The target is the HPr-rel-A system PqqD family peptide chaperone from Noviherbaspirillum cavernae.

Target sequence: MHRKSSITCKRRSHKPVFAFSRRFPVPIMWQVAPGQPFSLRVLGDEFVAYHPLSGDTHLLGAAAGHILVALQQSPSDTAALAERLASLWQTELHHELALETEGILADLESLALIERVPS

Starting minibinder sequence: QSVEEELEKQRVRFSILNANGNLTAVEFGFTEDEIKEALEKLDEESRELVERNWPKLRDFLLEIILEQRQ

Predicted structure:
Amino acid sequence: MHRKSSITCKRRSHKPVFAFSRRFPVPIMWQVAPGQPFSLRVLGDEFVAYHPLSGDTHLLGAAAGHILVALQQSPSDTAALAERLASLWQTELHHELALETEGILADLESLALIERVPS
Amino acid sequence: QSVEEELEKQRVRFSILNANGNLTAVEFGFTEDEIKEALEKLDEESRELVERNWPKLRDFLLEIILEQRQ
């Protein structure tokens, strides 16, 4: 399924942020799941992740793999991860890349590779 | 050789997260027919991802199987 959300960042910004509350996005910080370390191995341009305790194995495309590499170094929010991908591919951070990044993070979360940092 | 005989008896489950953002859980056997059958069920991007990485992925899956048999 491709991501087509047209909702953009226009609705945030320099205003009194705490006056905006319910449905506006809050920056989500991500981290690798701290209780279950996983191995990440490079396969050419792609990656495989392996959880030794569960035995779960995940074949990952380049974008997802590089996101995991970044998160192994430090927690990051979605915007920072999308910028990292744009930098790696020497392209501008455009809307489609941001949407792709959000989708990858949701999928990595569903695989128990990453989790949200409690706020 | 003994490793290959063991692999023909095995099935592995793994997931694939491809460049299009499709997440798929798959189960592969290791015989030629089983691999072909599993690949035919995948979308094109996931199939290409598995195919171009198969030699290294197969070796990695073998390492996992052997480690879990202690």

All structures and changes in binding described here are computed predictions, not measurements.

With the starting binder as the template, what happens on mutating G to W at position 21 and F to W at position 60? G21, in strand 2, grazes target D107, while F60, in helix 3, rests against target R41, V48 and Y50.

Result: The mutant is predicted to bind far worse, and no reliable bound arrangement emerges. Either bulky tryptophan might crowd the interface.

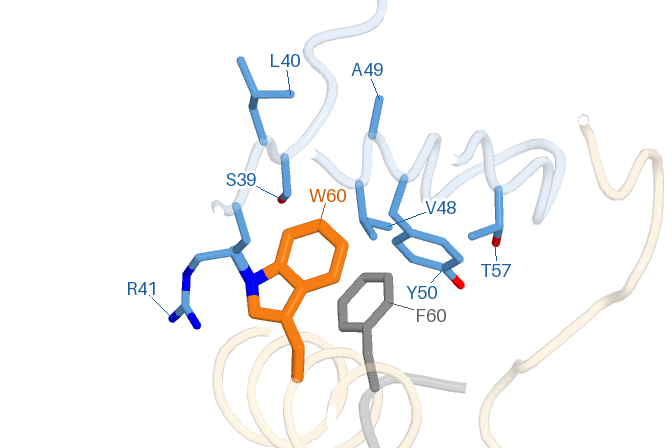
F to W at position 60 near target R41, V48 and Y50, with the old side chain gray, the new one orange and the target blue. Here and below, any dashes link polar atoms that lie close in one sampled model; the text counts only contacts that most of the models share.

What about Q to R at position 10, G to T at position 29 and L to M at position 49? The first two are loop residues without lasting target contacts; L49, in helix 3, touches target E46 and L59.

Result: Predicted binding improves, and this mutant becomes the template. M49 additionally reaches target L60, though binder L17 loses target L108. Flexible methionine may fit this patch better, but R10 and T29 could contribute indirectly.

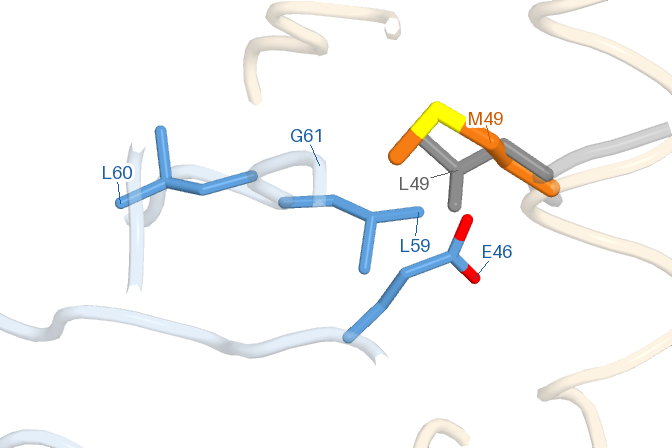
L to M at position 49, with target E46, L59, L60 and G61.

How does the template respond to S to Q at position 15, L to W at position 17 and L to Y at position 61? In strand 1, S15 pairs its backbone with target T57 and L59 and hydrogen-bonds to H58. L17 pairs with target L59 and G61 and touches L60 and D107. L61, in helix 3, brushes target T57.

Result: These mutations are predicted to diminish binding sharply. Q15 keeps its bonds and Y61 hydrogen-bonds to target T57. W17 reaches further across the target's helices but loses the backbone bond to G61, suggesting that its bulk disturbs strand pairing.

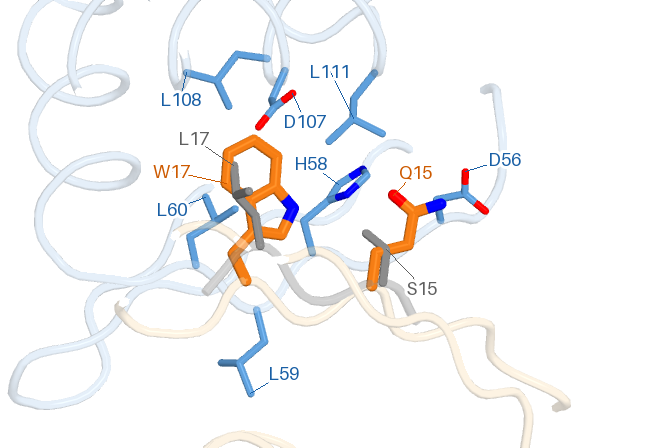
L to W at position 17 and S to Q at position 15, with target H58, L59, L60 and D107.

What follows from D to E at position 59 and L to H at position 61, both in helix 3? D59 has no regular target partner, and L61 only skims target T57.

Result: The mutant is expected to be a stronger binder and becomes the template. H61 lies against target T57 and hydrogen-bonds to it. Binder R13 gains a salt bridge to target D56 and a backbone bond to T57. Histidine plausibly suits threonine's hydroxyl, although E59, still without contacts, may also matter.

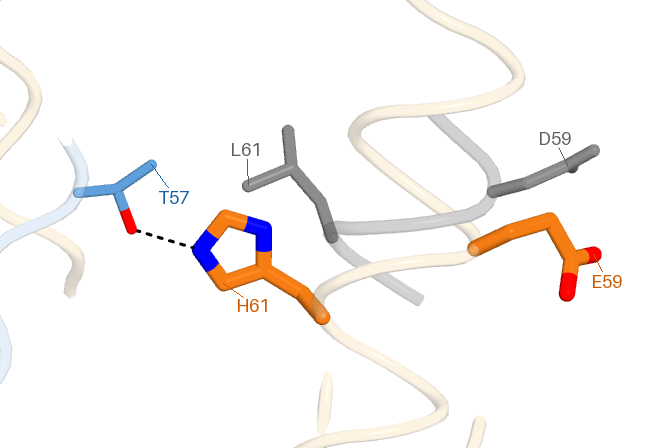
L to H at position 61 and D to E at position 59, with target T57.

Consider V to I at position 12, T to S at position 24 and Q to E at position 68: what changes? V12, in strand 1, grazes target T57; T24, in strand 2, has no lasting contact; Q68, in helix 3, hydrogen-bonds to target Y50.

Result: The combination is predicted to be neutral, so the template stays. I12 and S24 behave like their predecessors. E68 loses the hydrogen bond, which therefore seems dispensable.

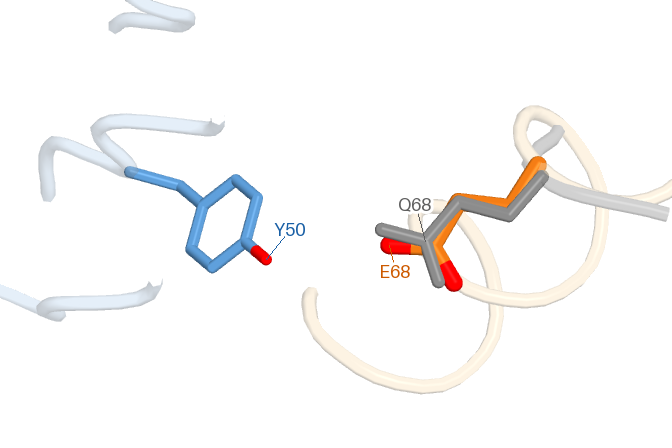
Q to E at position 68, with target Y50.

What do V to K at position 50 and I to V at position 64 do? From helix 3, V50 touches target L59 and I64 touches target Y50.

Result: A much weaker binder is expected, and the template stands. V64 still meets target Y50, but K50 nearly loses L59. A charged lysine probably covers that leucine poorly, though shortening position 64 may also cost something.

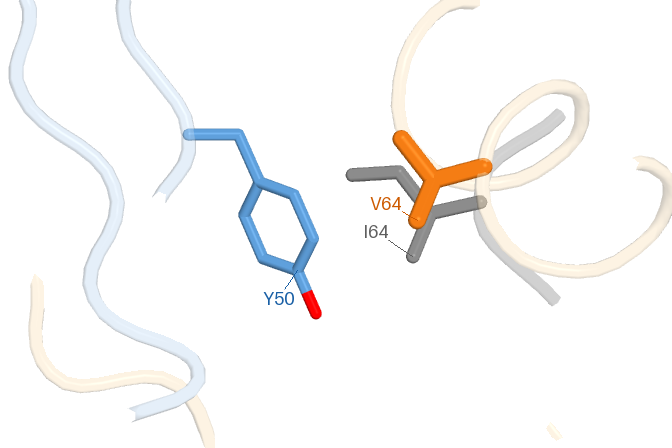
I to V at position 64, with target Y50.

How do L to I at position 17, R to Y at position 52 and F to V at position 60 fare? L17 touches target L60, A64 and D107; R52, in helix 3, forms a salt bridge with target E46; F60 spans target S39, R41, V48 and Y50.

Result: They are predicted to be strongly deleterious and are dropped. I17 adds target L108 and L111, but uncharged Y52 forfeits the salt bridge, V60 loses S39 and Y50, and binder M49 loses E46 and L60. Any of the three mutations could be responsible.

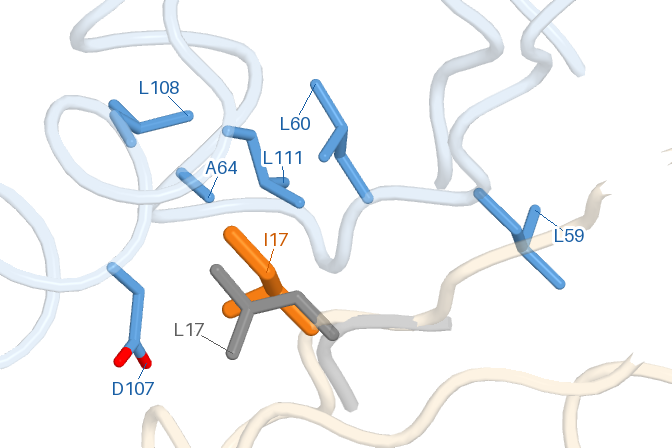
L to I at position 17, with target L60, A64, D107, L108 and L111.

What of K to S at position 9, in helix 1, and E to K at position 37, in helix 2? Neither original residue holds a contact with the target.

Result: Predicted binding is essentially unchanged, as is the template. Both replacements also stay clear of the target, which probably explains why their charges matter little.

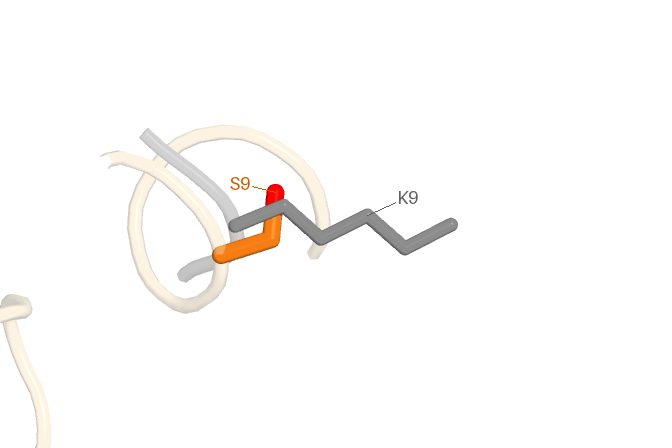
K to S at position 9, with no target residue close enough to draw.

What comes of R to M at position 13, L to I at position 17 and L to N at position 23? R13, in strand 1, forms a salt bridge with target D56. L17 sits against target L60, A64 and D107, and L23, in strand 2, against D107 and L111.

Result: Binding is predicted to fall steeply, so the template is kept. M13 retains its backbone bond but cannot form the salt bridge. I17 again adds target L108 and L111, while N23 trades L111 for a hydrogen bond to S110. Lost charge pairing, lost hydrophobic cover and isoleucine's shape are all possible causes.

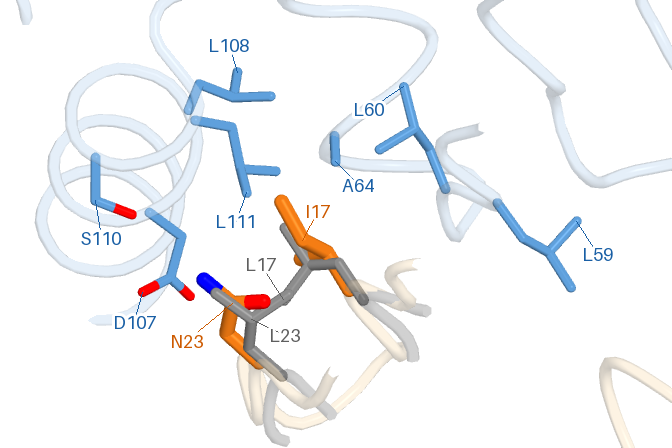
L to I at position 17 and L to N at position 23, with target D107, L108, S110 and L111.

Where do R to Y at position 10, F to Y at position 14 and F to L at position 60 lead? R10 now skims target Y50; F14, in strand 1, touches target T57 and L59; F60 covers target S39, R41, V48 and Y50.

Result: The mutant is predicted to bind about equally well and is not adopted. Y10 still skims target Y50, Y14 keeps only T57 and L60 only V48. Binder H61 loses its hydrogen bond, while R13 gains one to the backbone of target S54. The contacts do not explain why so many losses are tolerated.

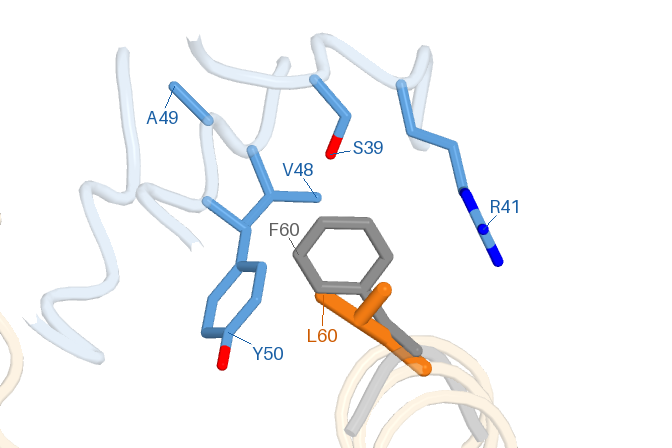
F to L at position 60, with target S39, R41, V48 and Y50.

What if F to Y at position 14 and F to L at position 60 come with L to R at position 57? The phenylalanines have the contacts just described, and L57, in helix 3, nestles against target L43, V48 and L59.

Result: This set is predicted to diminish binding greatly and is set aside. R57 gains a salt bridge to target E46 but loses V48, and binder R13, N53 and H61 each lose a polar interaction. Since the other two mutations were just tolerated, albeit alongside Y10, a charge in this hydrophobic patch is the likeliest cause.

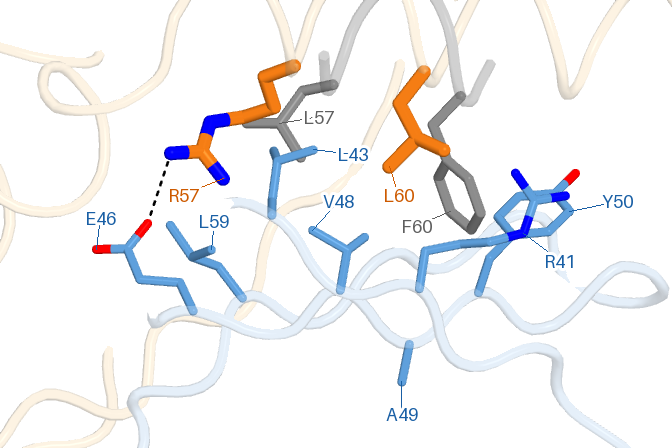
L to R at position 57 and F to L at position 60, with target L43, E46, V48 and L59.

What happens when K to S at position 9 joins V to I at position 12? K9 has no target partner, and V12 only brushes target T57.

Result: The pair is predicted to be neutral, leaving the template in place. The contacts stay the same, suggesting that both positions are peripheral.

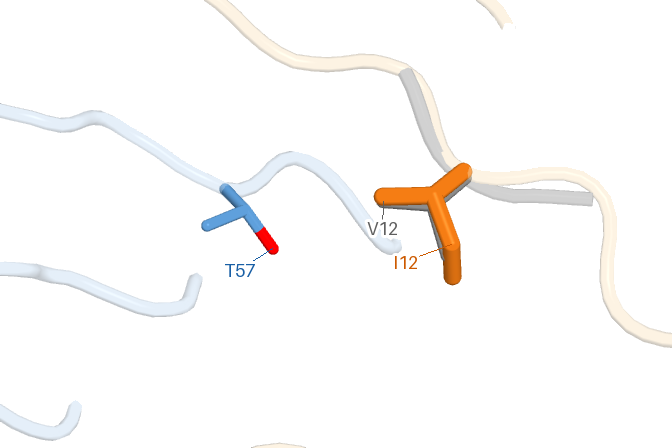
V to I at position 12, with target T57.

And V to I at position 12 with Q to E at position 68? V12 grazes target T57, while Q68 hydrogen-bonds to target Y50.

Result: Little change in binding is expected, and the template remains. E68 again gives up the bond, which, near the binder's end, may be too exposed to contribute much.

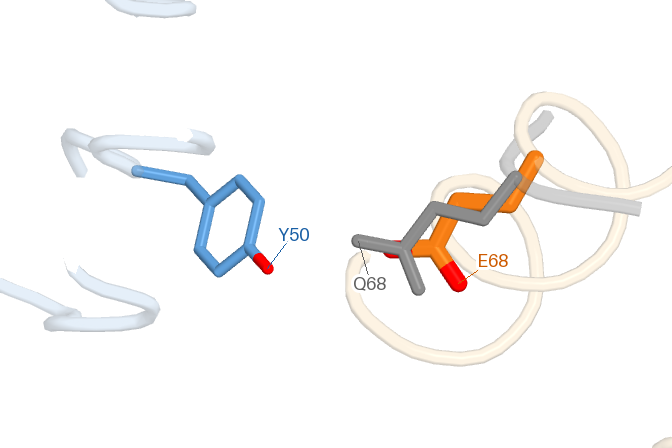
Q to E at position 68, beside target Y50.

How about V to T at position 12, S to V at position 15 and M to K at position 49? V12 skims target T57, S15 hydrogen-bonds to target H58, and M49 touches target E46, L59 and L60.

Result: Far worse binding is predicted, so none is retained. T12 remains marginal, V15 loses the H58 bond, and K49 makes only glancing contacts despite the nearby acidic E46. Binder L17 also loses its backbone bond to target G61. Both lost bonds and poorer hydrophobic contact may contribute.

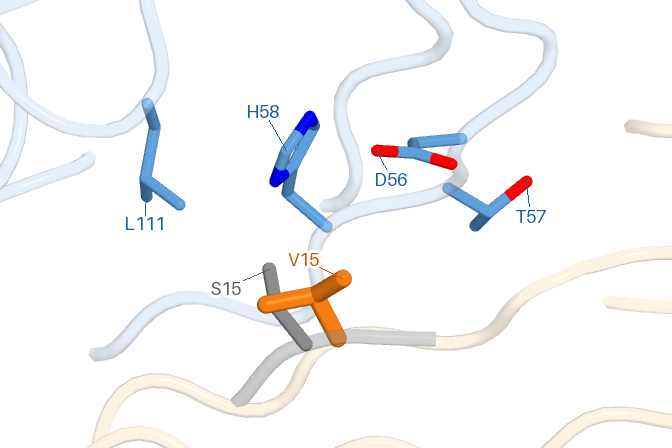
S to V at position 15, with target D56, T57, H58 and L111.

What is the effect of S to H at position 15 and M to W at position 49? S15 bonds to target T57, H58 and L59, and M49 lies against E46, L59 and L60.

Result: The mutant is expected to be a much weaker binder and is discarded. H15 keeps its bonds and adds target D56 and L111; W49 adds G61 and a hydrogen bond to E46. These gains do not explain the outcome, though the larger rings may strain the fit.

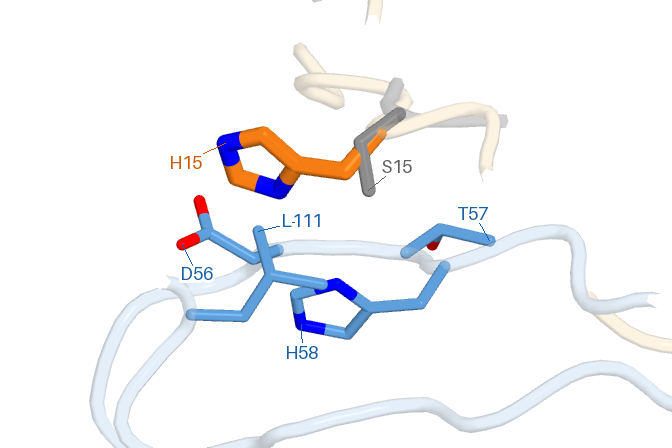
S to H at position 15, with target D56, T57, H58 and L111.

What do L to F at position 17 and K to R at position 56 bring? L17 meets target L60, A64 and D107, and K56, in helix 3, leans on target L43.

Result: They are predicted to be highly deleterious, and the template holds. R56 keeps target L43 and F17 adds I104, but binder I16 loses target L59. The ring may displace strand 1, although arginine's part cannot be excluded.

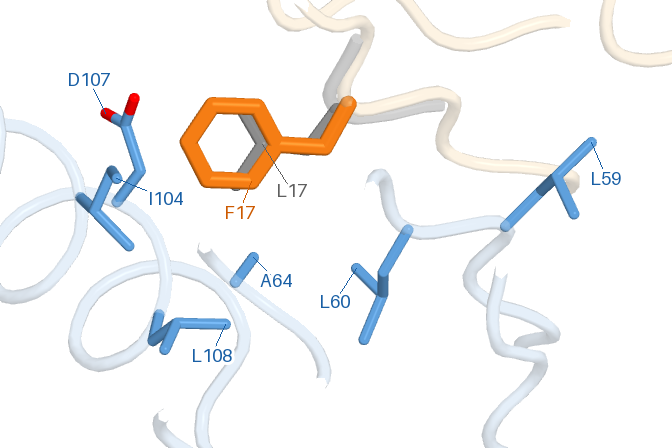
L to F at position 17, with target L60, A64, I104 and D107.

How does L to I at position 17 combine with M to F at position 49? Both original residues touch target L60, with L17 also meeting A64 and D107, and M49 meeting E46 and L59.

Result: The mutant is predicted to bind much worse and is not kept. I17 adds target L108 and L111 and F49 adds G61, yet binder I16 again loses target L59. Side-chain shape seems to matter more here than extra contact.

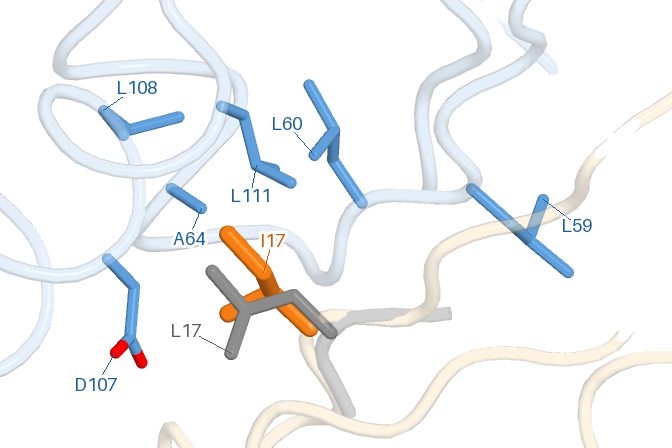
L to I at position 17, with target L59, L60, L108 and L111.

The best design overall carries Q to R at position 10, G to T at position 29, L to M at position 49, D to E at position 59 and L to H at position 61. It is predicted to bind far better than the starting binder, with a confidently modelled interface.

Final sequence: QSVEEELEKRRVRFSILNANGNLTAVEFTFTEDEIKEALEKLDEESREMVERNWPKLREFHLEIILEQRQ

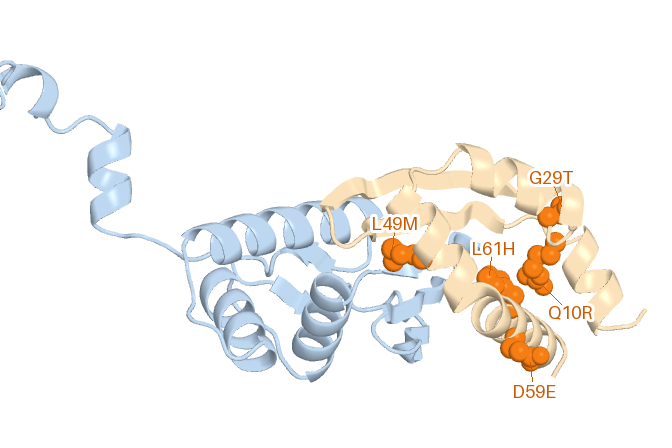
The final complex, target pale blue and binder pale orange, with side chains that differ from the start as orange spheres.

For this target, the predictions favor a binder strand whose positions 13, 15 and 17 pair with the backbone of target T57, L59 and G61. They favor a small hydrogen-bonding serine at 15 and leucine at 17. Every mutant altering either is predicted to bind far worse, although each carries other mutations too.

Around this strand, the predictions favor hydrophobic binder residues: M49, V50 and L57 over target L59 and its neighbors, and L23 against target L111. Position 60 accepts phenylalanine or, in one combination, leucine against target V48. The favored polar partners are binder R13 for target D56, R52 for E46 and H61 for T57, while positions 9, 12, 24, 37 and 68 tolerate some change. The models argue against positive charges at 49, 50 or 57, and against bulky rings at 15, 17 or 49, even when they add contacts.